Minibinder design against a Nocardia DUF397 protein

The target was a DUF397 domain-containing protein from Nocardia. The site comprised its extended N-terminal segment, the following loop with its serines and aromatic residues, and a patch near the C terminus.

Target sequence: MATTARRQGPDSGWFTSSFSNNGNQCVEVRITDEQVYVRDSKFQATPETPHPTIAVPTTLWTTFLHCLLLGSPHPTVSAHVTPDGSATLRHAGTTLEFTAEEWTAFVAGVRENEFAVVG

Starting binder sequence: SYYLSEKLKEKIDEAVEQVREFIDDEELIKKVKKILERVLKKVKNGEKNYRVGVNSDYGIMLKIIIEKRSEDGIDIEITIDIYDYPKPN

The 89-residue starting binder was the first lead. Its strand 3 paired with the target's N-terminal segment, with helix 1 alongside. Helix 2 and strands 1 and 2 met the loop from target S12 to N21, while binder N55 and Y85 reached the C-terminal patch. All structures and all effects on binding were computed, not measured. Each candidate carried substitutions in the binder and was compared with the current lead from which it was made.

1. With F22W, R51K, K63L and D81H, predicted binding was essentially unchanged, and the starting design stayed the lead. W22 lost the packing on target A5 and R7, and H81 gave up the salt bridge to target R6. K51 and L63 both still lay against target F15, and K51 kept the backbone pairing with target T16, which may have helped the interface tolerate those losses.

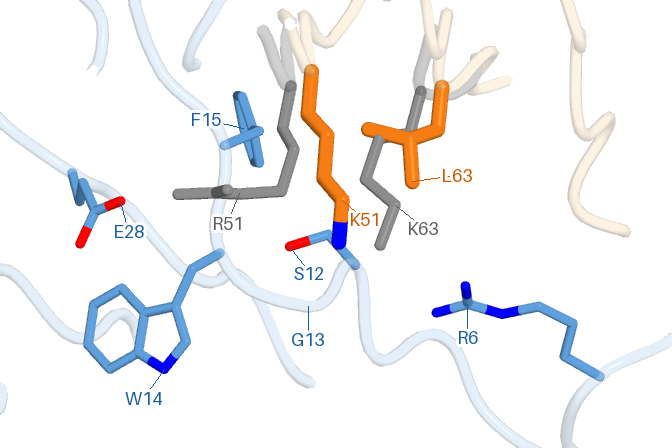
R51K and K63L near target R6, S12, W14 and F15, with old side chains gray, new ones orange and target residues blue. Only one of the repeated predictions is pictured each time, with dashes for its possible hydrogen bonds; only those that persist from model to model count as bonds in the text.

2. The candidate carrying E47V, G59S, K63S and Y85F had reduced predicted binding and was dropped. It could not be placed reliably on the target. In the lead, K63 had hydrogen-bonded to the backbone of target S12 and packed against target S12 and F15. Serine may have been too short to cover that surface, though any of the substitutions could have contributed.

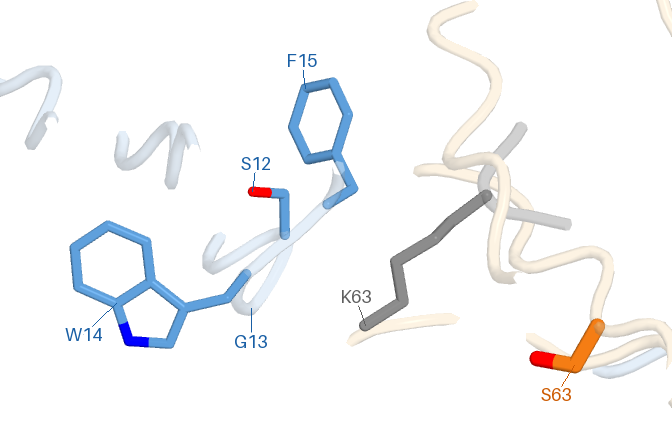
K63S beside target S12 to F15, with the variant laid onto the lead's pose.

3. K31H and N55M lowered predicted affinity and were not kept. The binding mode became uncertain. K31 had only grazed target E112, whereas N55 had hydrogen-bonded to the backbone of target N113, E114 and A116. Methionine lacks the amide for those bonds, making N55M the likelier cause.

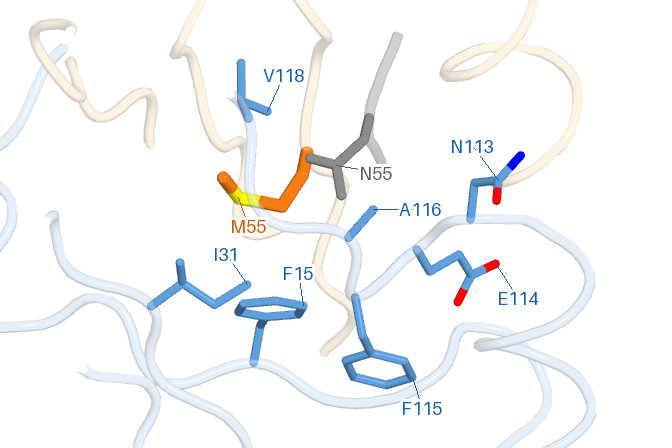
N55M among target N113, E114, A116 and V118.

4. When R38E and N49K were introduced, predicted affinity fell, so the lead was retained. No dependable model of the complex emerged. R38 had hydrogen-bonded to target S18 and rested on target F19, while N49 had been peripheral. Replacing a long, positive hydrogen-bond donor with a shorter acid plausibly disrupted the hold on this loop.

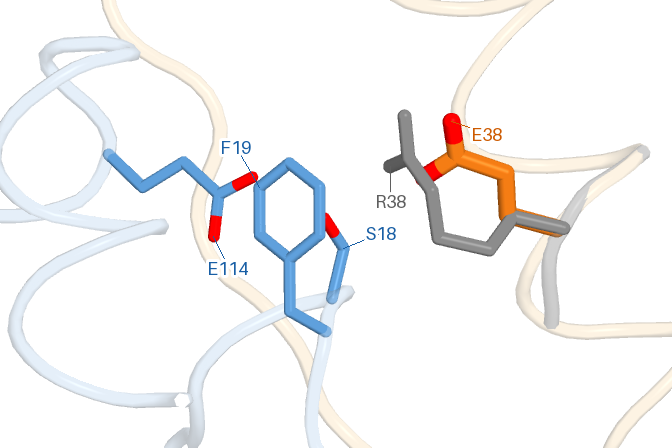
R38E near target S18, F19 and E114, with the variant placed on the lead's pose.

5. K11V, E14Q, K42N and I82Y left predicted binding about the same and were not carried forward. V11 and Q14 packed against target M1. N42 hydrogen-bonded to target N21 in place of lysine's bonds to the backbone of target S18 to S20. Y82 leaned on target R7 but lost its strand pairing, perhaps offset by new pairing between binder I76 and target A2.

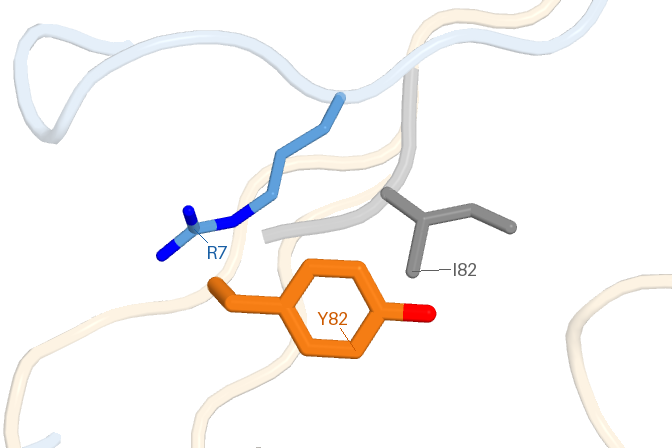
I82Y beside target R7, with the old binder laid onto the new pose.

6. For R51K with I80F, predicted affinity held roughly steady, and the lead stayed. F80 preserved the backbone bonds to target T4 and R6 and extended its packing to target T3. K51 lost contact with target W14 but remained paired with target T16. Both positions bonded through their main chains, which probably explains the tolerance for these side chains.

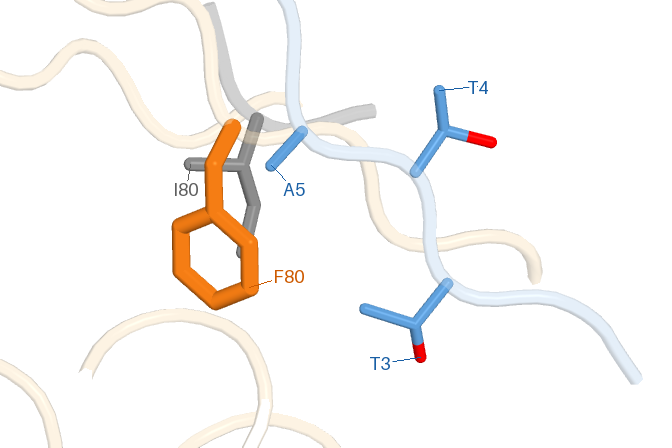
I80F alongside target T3, T4 and A5.

7. Combining K11R, R38P, K63R and I78V reduced predicted binding, and the candidate was set aside. Its position on the target was unresolved. R38P was the least conservative substitution: proline removed the side chain that had met target S18 and F19, and may also have distorted helix 2.

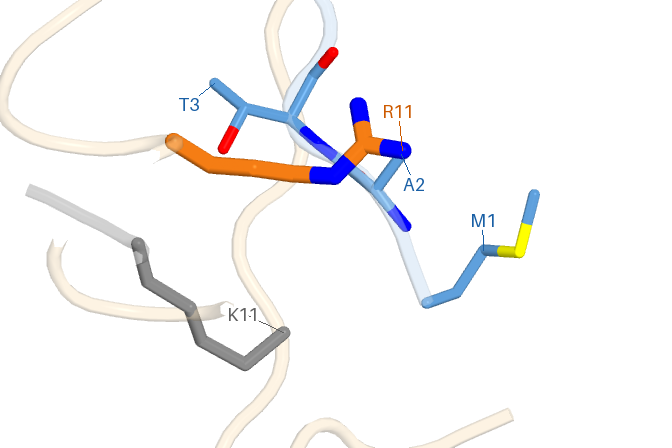
K11R near target M1, A2 and T3, with the variant overlaid on the lead's pose.

8. With I35T and D81P, predicted affinity fell, and neither was kept. There was no trustworthy pose to inspect. I35 had packed on target S18, and D81 had engaged target R6 and Q8. Because candidate 1 had tolerated losing the D81 salt bridge, distortion of strand 3 by proline or poorer packing by threonine seemed more likely causes.

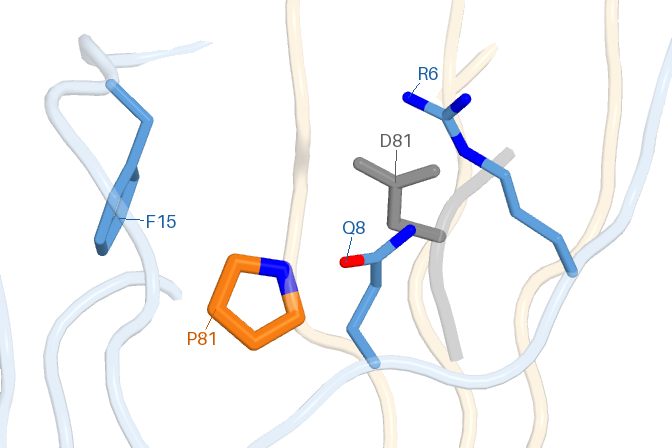
D81P near target R6, Q8 and F15, with the variant set onto the lead's pose.

9. K42D, V52H, I78V and D81L made little difference to predicted affinity and were not adopted. The binder shifted, D42 let go of the target loop, and binder R51 lost its pairing with target T16. In possible compensation, H52 hydrogen-bonded to the backbone of target S17. V78 stayed paired with target T4, and L81 lay against target R6 and Q8 without a salt bridge.

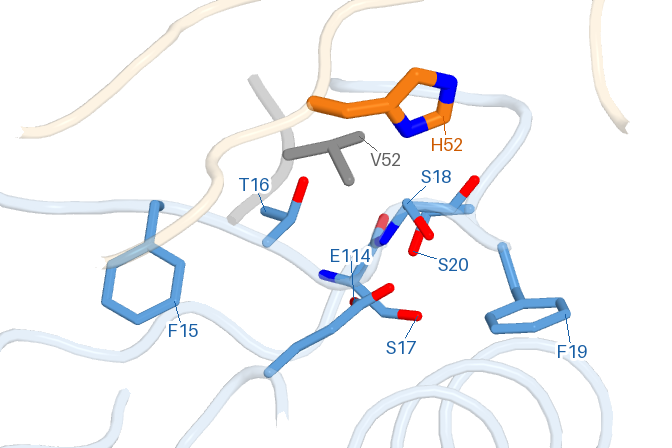
V52H beside target F15 to S20 and E114.

10. With L8H, K11L, Y50R and K63I, predicted binding was greatly improved, and this candidate became the current lead. I63 lost lysine's hydrogen bond but still covered target S12 and F15, where a nonpolar side chain may better suit the aromatic ring. R50 kept only tyrosine's bonding to the backbone of target S20, while nearby binder K44 and G46 gained hydrogen bonds to target N21 and N24, respectively. L11 merely brushed the target, and H8 made no stable contact. The added loop bonds may have contributed, but no substitution could be credited alone.

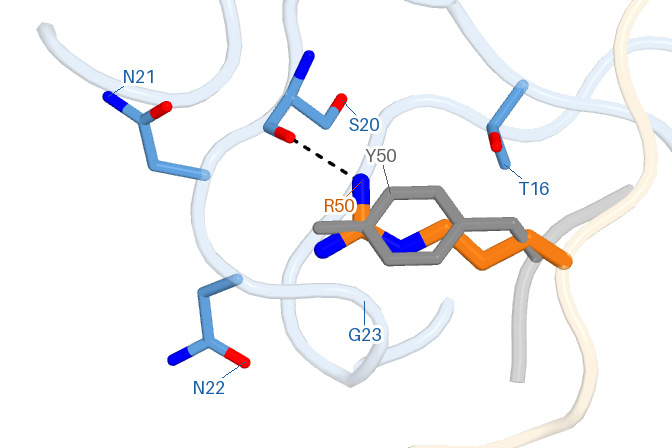
Y50R near target T16 and S20 to G23.

11. Y85R and P86K raised predicted affinity, and both passed into the current lead. Y85 had packed on target P10 and bonded to its backbone. R85 lay against both target P10 and V118 and hydrogen-bonded to the latter's backbone, linking separate parts of the site. K86 had no lasting contact, so arginine was the more likely contributor, although added positive charge from either might suit the target's nearby C terminus. Contacts along the target's N-terminal segment also moved by a residue, with binder E14 now on target A2 and binder F22 on target T4.

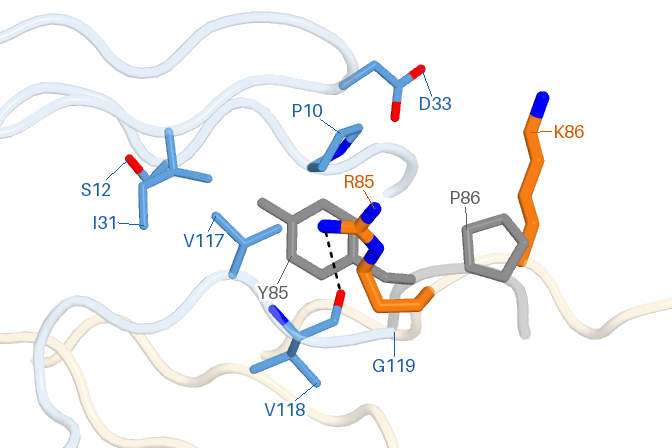
Y85R and P86K near target P10, D33, V118 and G119.

12. After Q18N and V54L, predicted binding was about unchanged, and the current lead stood. Q18 had bonded to the backbone of target A2, T3 and T4, whereas the shorter asparagine reached only A2. L54 made glancing contact with target E112 to E114, and binder N55 gained backbone pairing with target N113, possibly balancing the loss.

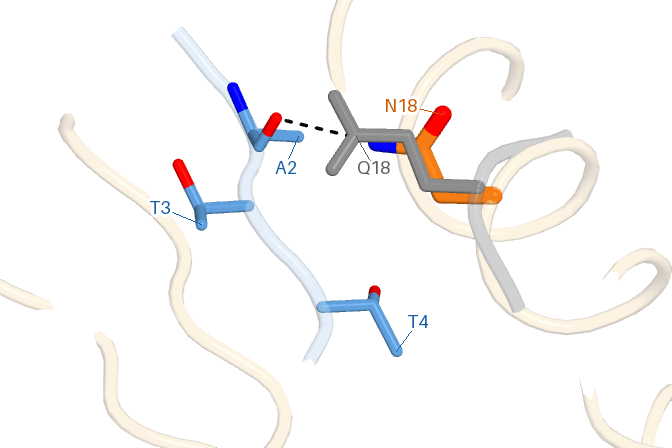
Q18N beside target A2, T3 and T4.

13. Pairing Q18N with D84Q gave similar predicted affinity, and the pair was not retained. N18 scarcely reached target T3, and Q84 lost the salt bridge to target R6. Neighbouring contacts rearranged, with binder I78 pairing with target A2, suggesting that this segment could settle in more than one way.

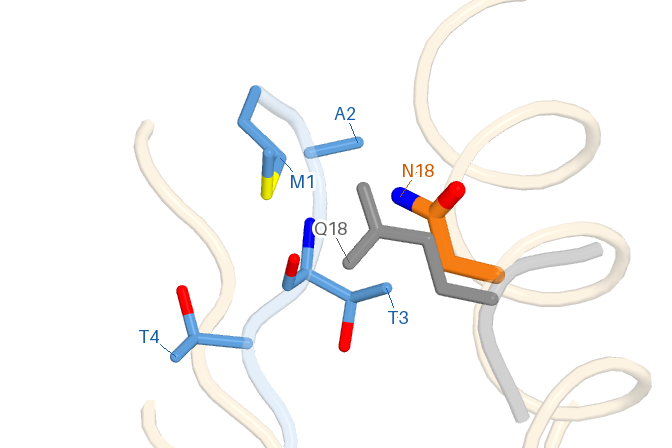
Q18N alongside target M1 to T4.

14. Q18N, K31R, I35V and K44L left predicted affinity nearly level, so the current lead remained. N18 bonded only to target T3, V35 largely withdrew from target S18, and the bonds from binder positions 44 and 46 to target N21 and N24 disappeared. R31 gained a hydrogen bond to the backbone of target E112. The loop bonds acquired in candidate 10 therefore appeared replaceable.

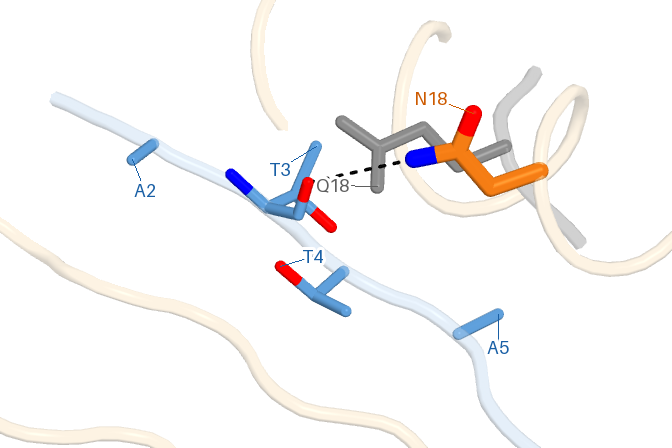
Q18N next to target A2 to A5.

15. The candidate with R38K, I78T, D81E and Y83H roughly matched the current lead in predicted binding and did not replace it. The pose moved: T78 lost its strand pairing, and E81 and H83 left target R7 for the vicinity of target G13. K38 lost the salt bridge that arginine made to target E114 in the lead, but still bonded to and packed on target S18. A long, positive donor may have been sufficient there.

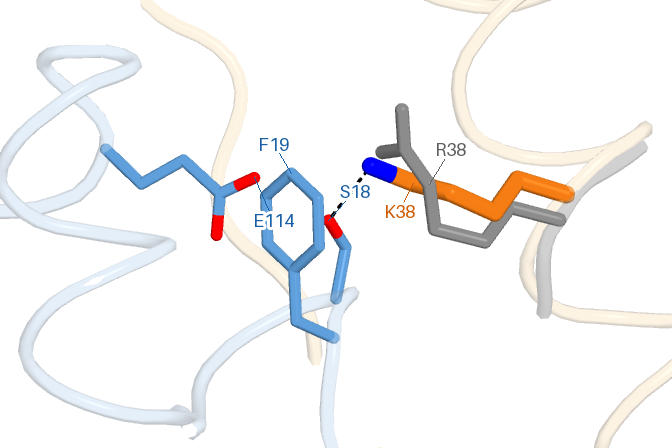
R38K near target S18, F19 and E114.

16. R50Y and R85Y, both returns to the starting residue, made predicted affinity fall sharply and were rejected. Y50 lost the hydrogen bond to target S20 and only skimmed the loop. Y85 still packed on target P10 and V118, but bonded to the backbone of the former instead of the latter. This suggested that at least one arginine mattered, through its bonding or its charge, without showing which.

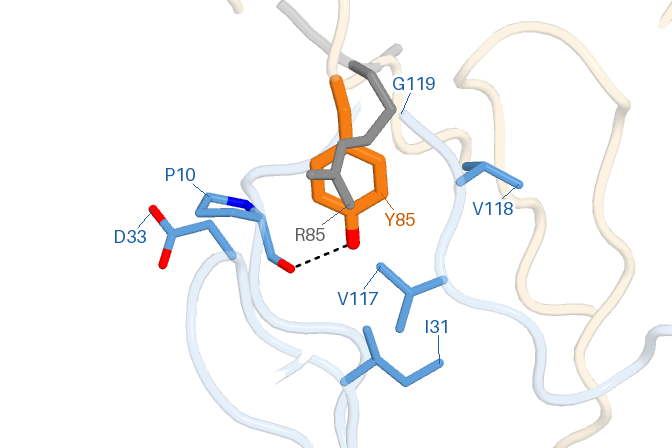
R85Y among target P10, D33, V118 and G119.

17. With R38E and R85L, predicted binding was greatly reduced, and the current lead was kept. Neither new side chain held a stable contact. E38 lost target S18, F19 and E114, and its negative charge may have been repelled by that glutamate. Leucine could not supply arginine's hydrogen bond to target V118. The share of each substitution remained unknown.

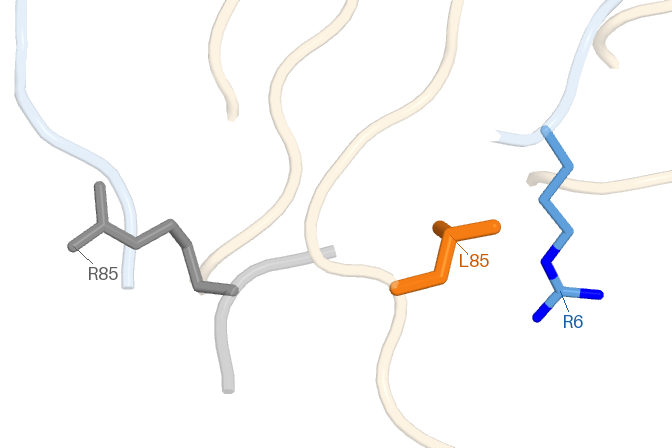
R85L with target R6, the old binder being laid onto the new pose.

18. K42T, N55H, I82E and Y83D reduced predicted binding and were discarded. E82 lost the backbone pairing with target A5 and R7, and D83 no longer packed on target R7. H55 kept a bond to target N113 but not to target A116, while T42 touched target N21 without bonding. Adjacent acids may have unsettled strand 3, though the lost hydrogen bonds elsewhere could also have mattered.

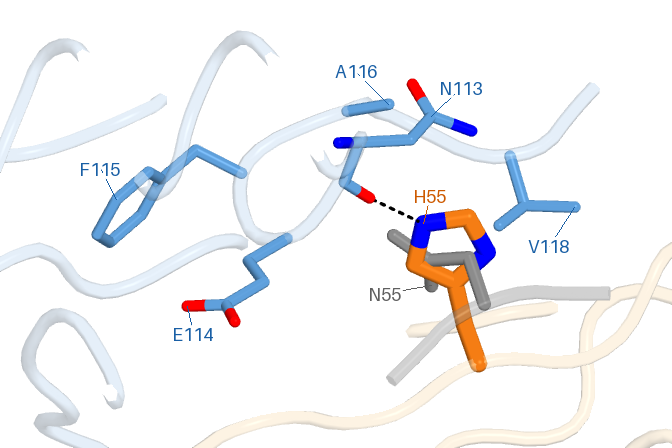
N55H beside target N113 to A116 and V118.

The best design was candidate 11, which carried L8H, K11L, Y50R, K63I, Y85R and P86K. Its predicted binding was greatly improved over the start, and its interface was modelled with confidence.

Final binder sequence: SYYLSEKHKELIDEAVEQVREFIDDEELIKKVKKILERVLKKVKNGEKNRRVGVNSDYGIMLIIIIEKRSEDGIDIEITIDIYDRKKPN

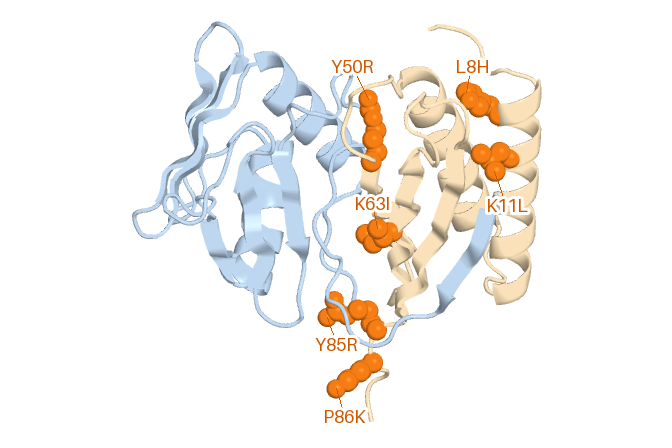
The final complex, with the target pale blue, the binder pale orange and side chains that differ from the start shown as orange spheres.

Overall, the predictions favored a binder that paired a strand with the target's N-terminal segment while holding the following loop and the C-terminal patch. Binder I78, I80 and I82 supplied the strand pairing, and binder R51 paired with target T16. The favored side chains included hydrogen-bond donors facing exposed target backbone: arginine at 50 for target S20, arginine at 85 for target V118, and asparagine at 55 for target N113 and A116. Binder position 38 suited arginine or lysine beside target S18 and E114, and position 63 suited a nonpolar residue such as isoleucine against target F15. These preferences were inferences, since every candidate combined substitutions.

The predictions tolerated a shorter amide at binder position 18 and several replacements at 81, with no net gain. They disfavored candidates with glutamate at 38, proline within helix 2 or strand 3, methionine or histidine at 55, serine or arginine at 63, acids at both 82 and 83, or loss of R85 together with R38 or R50.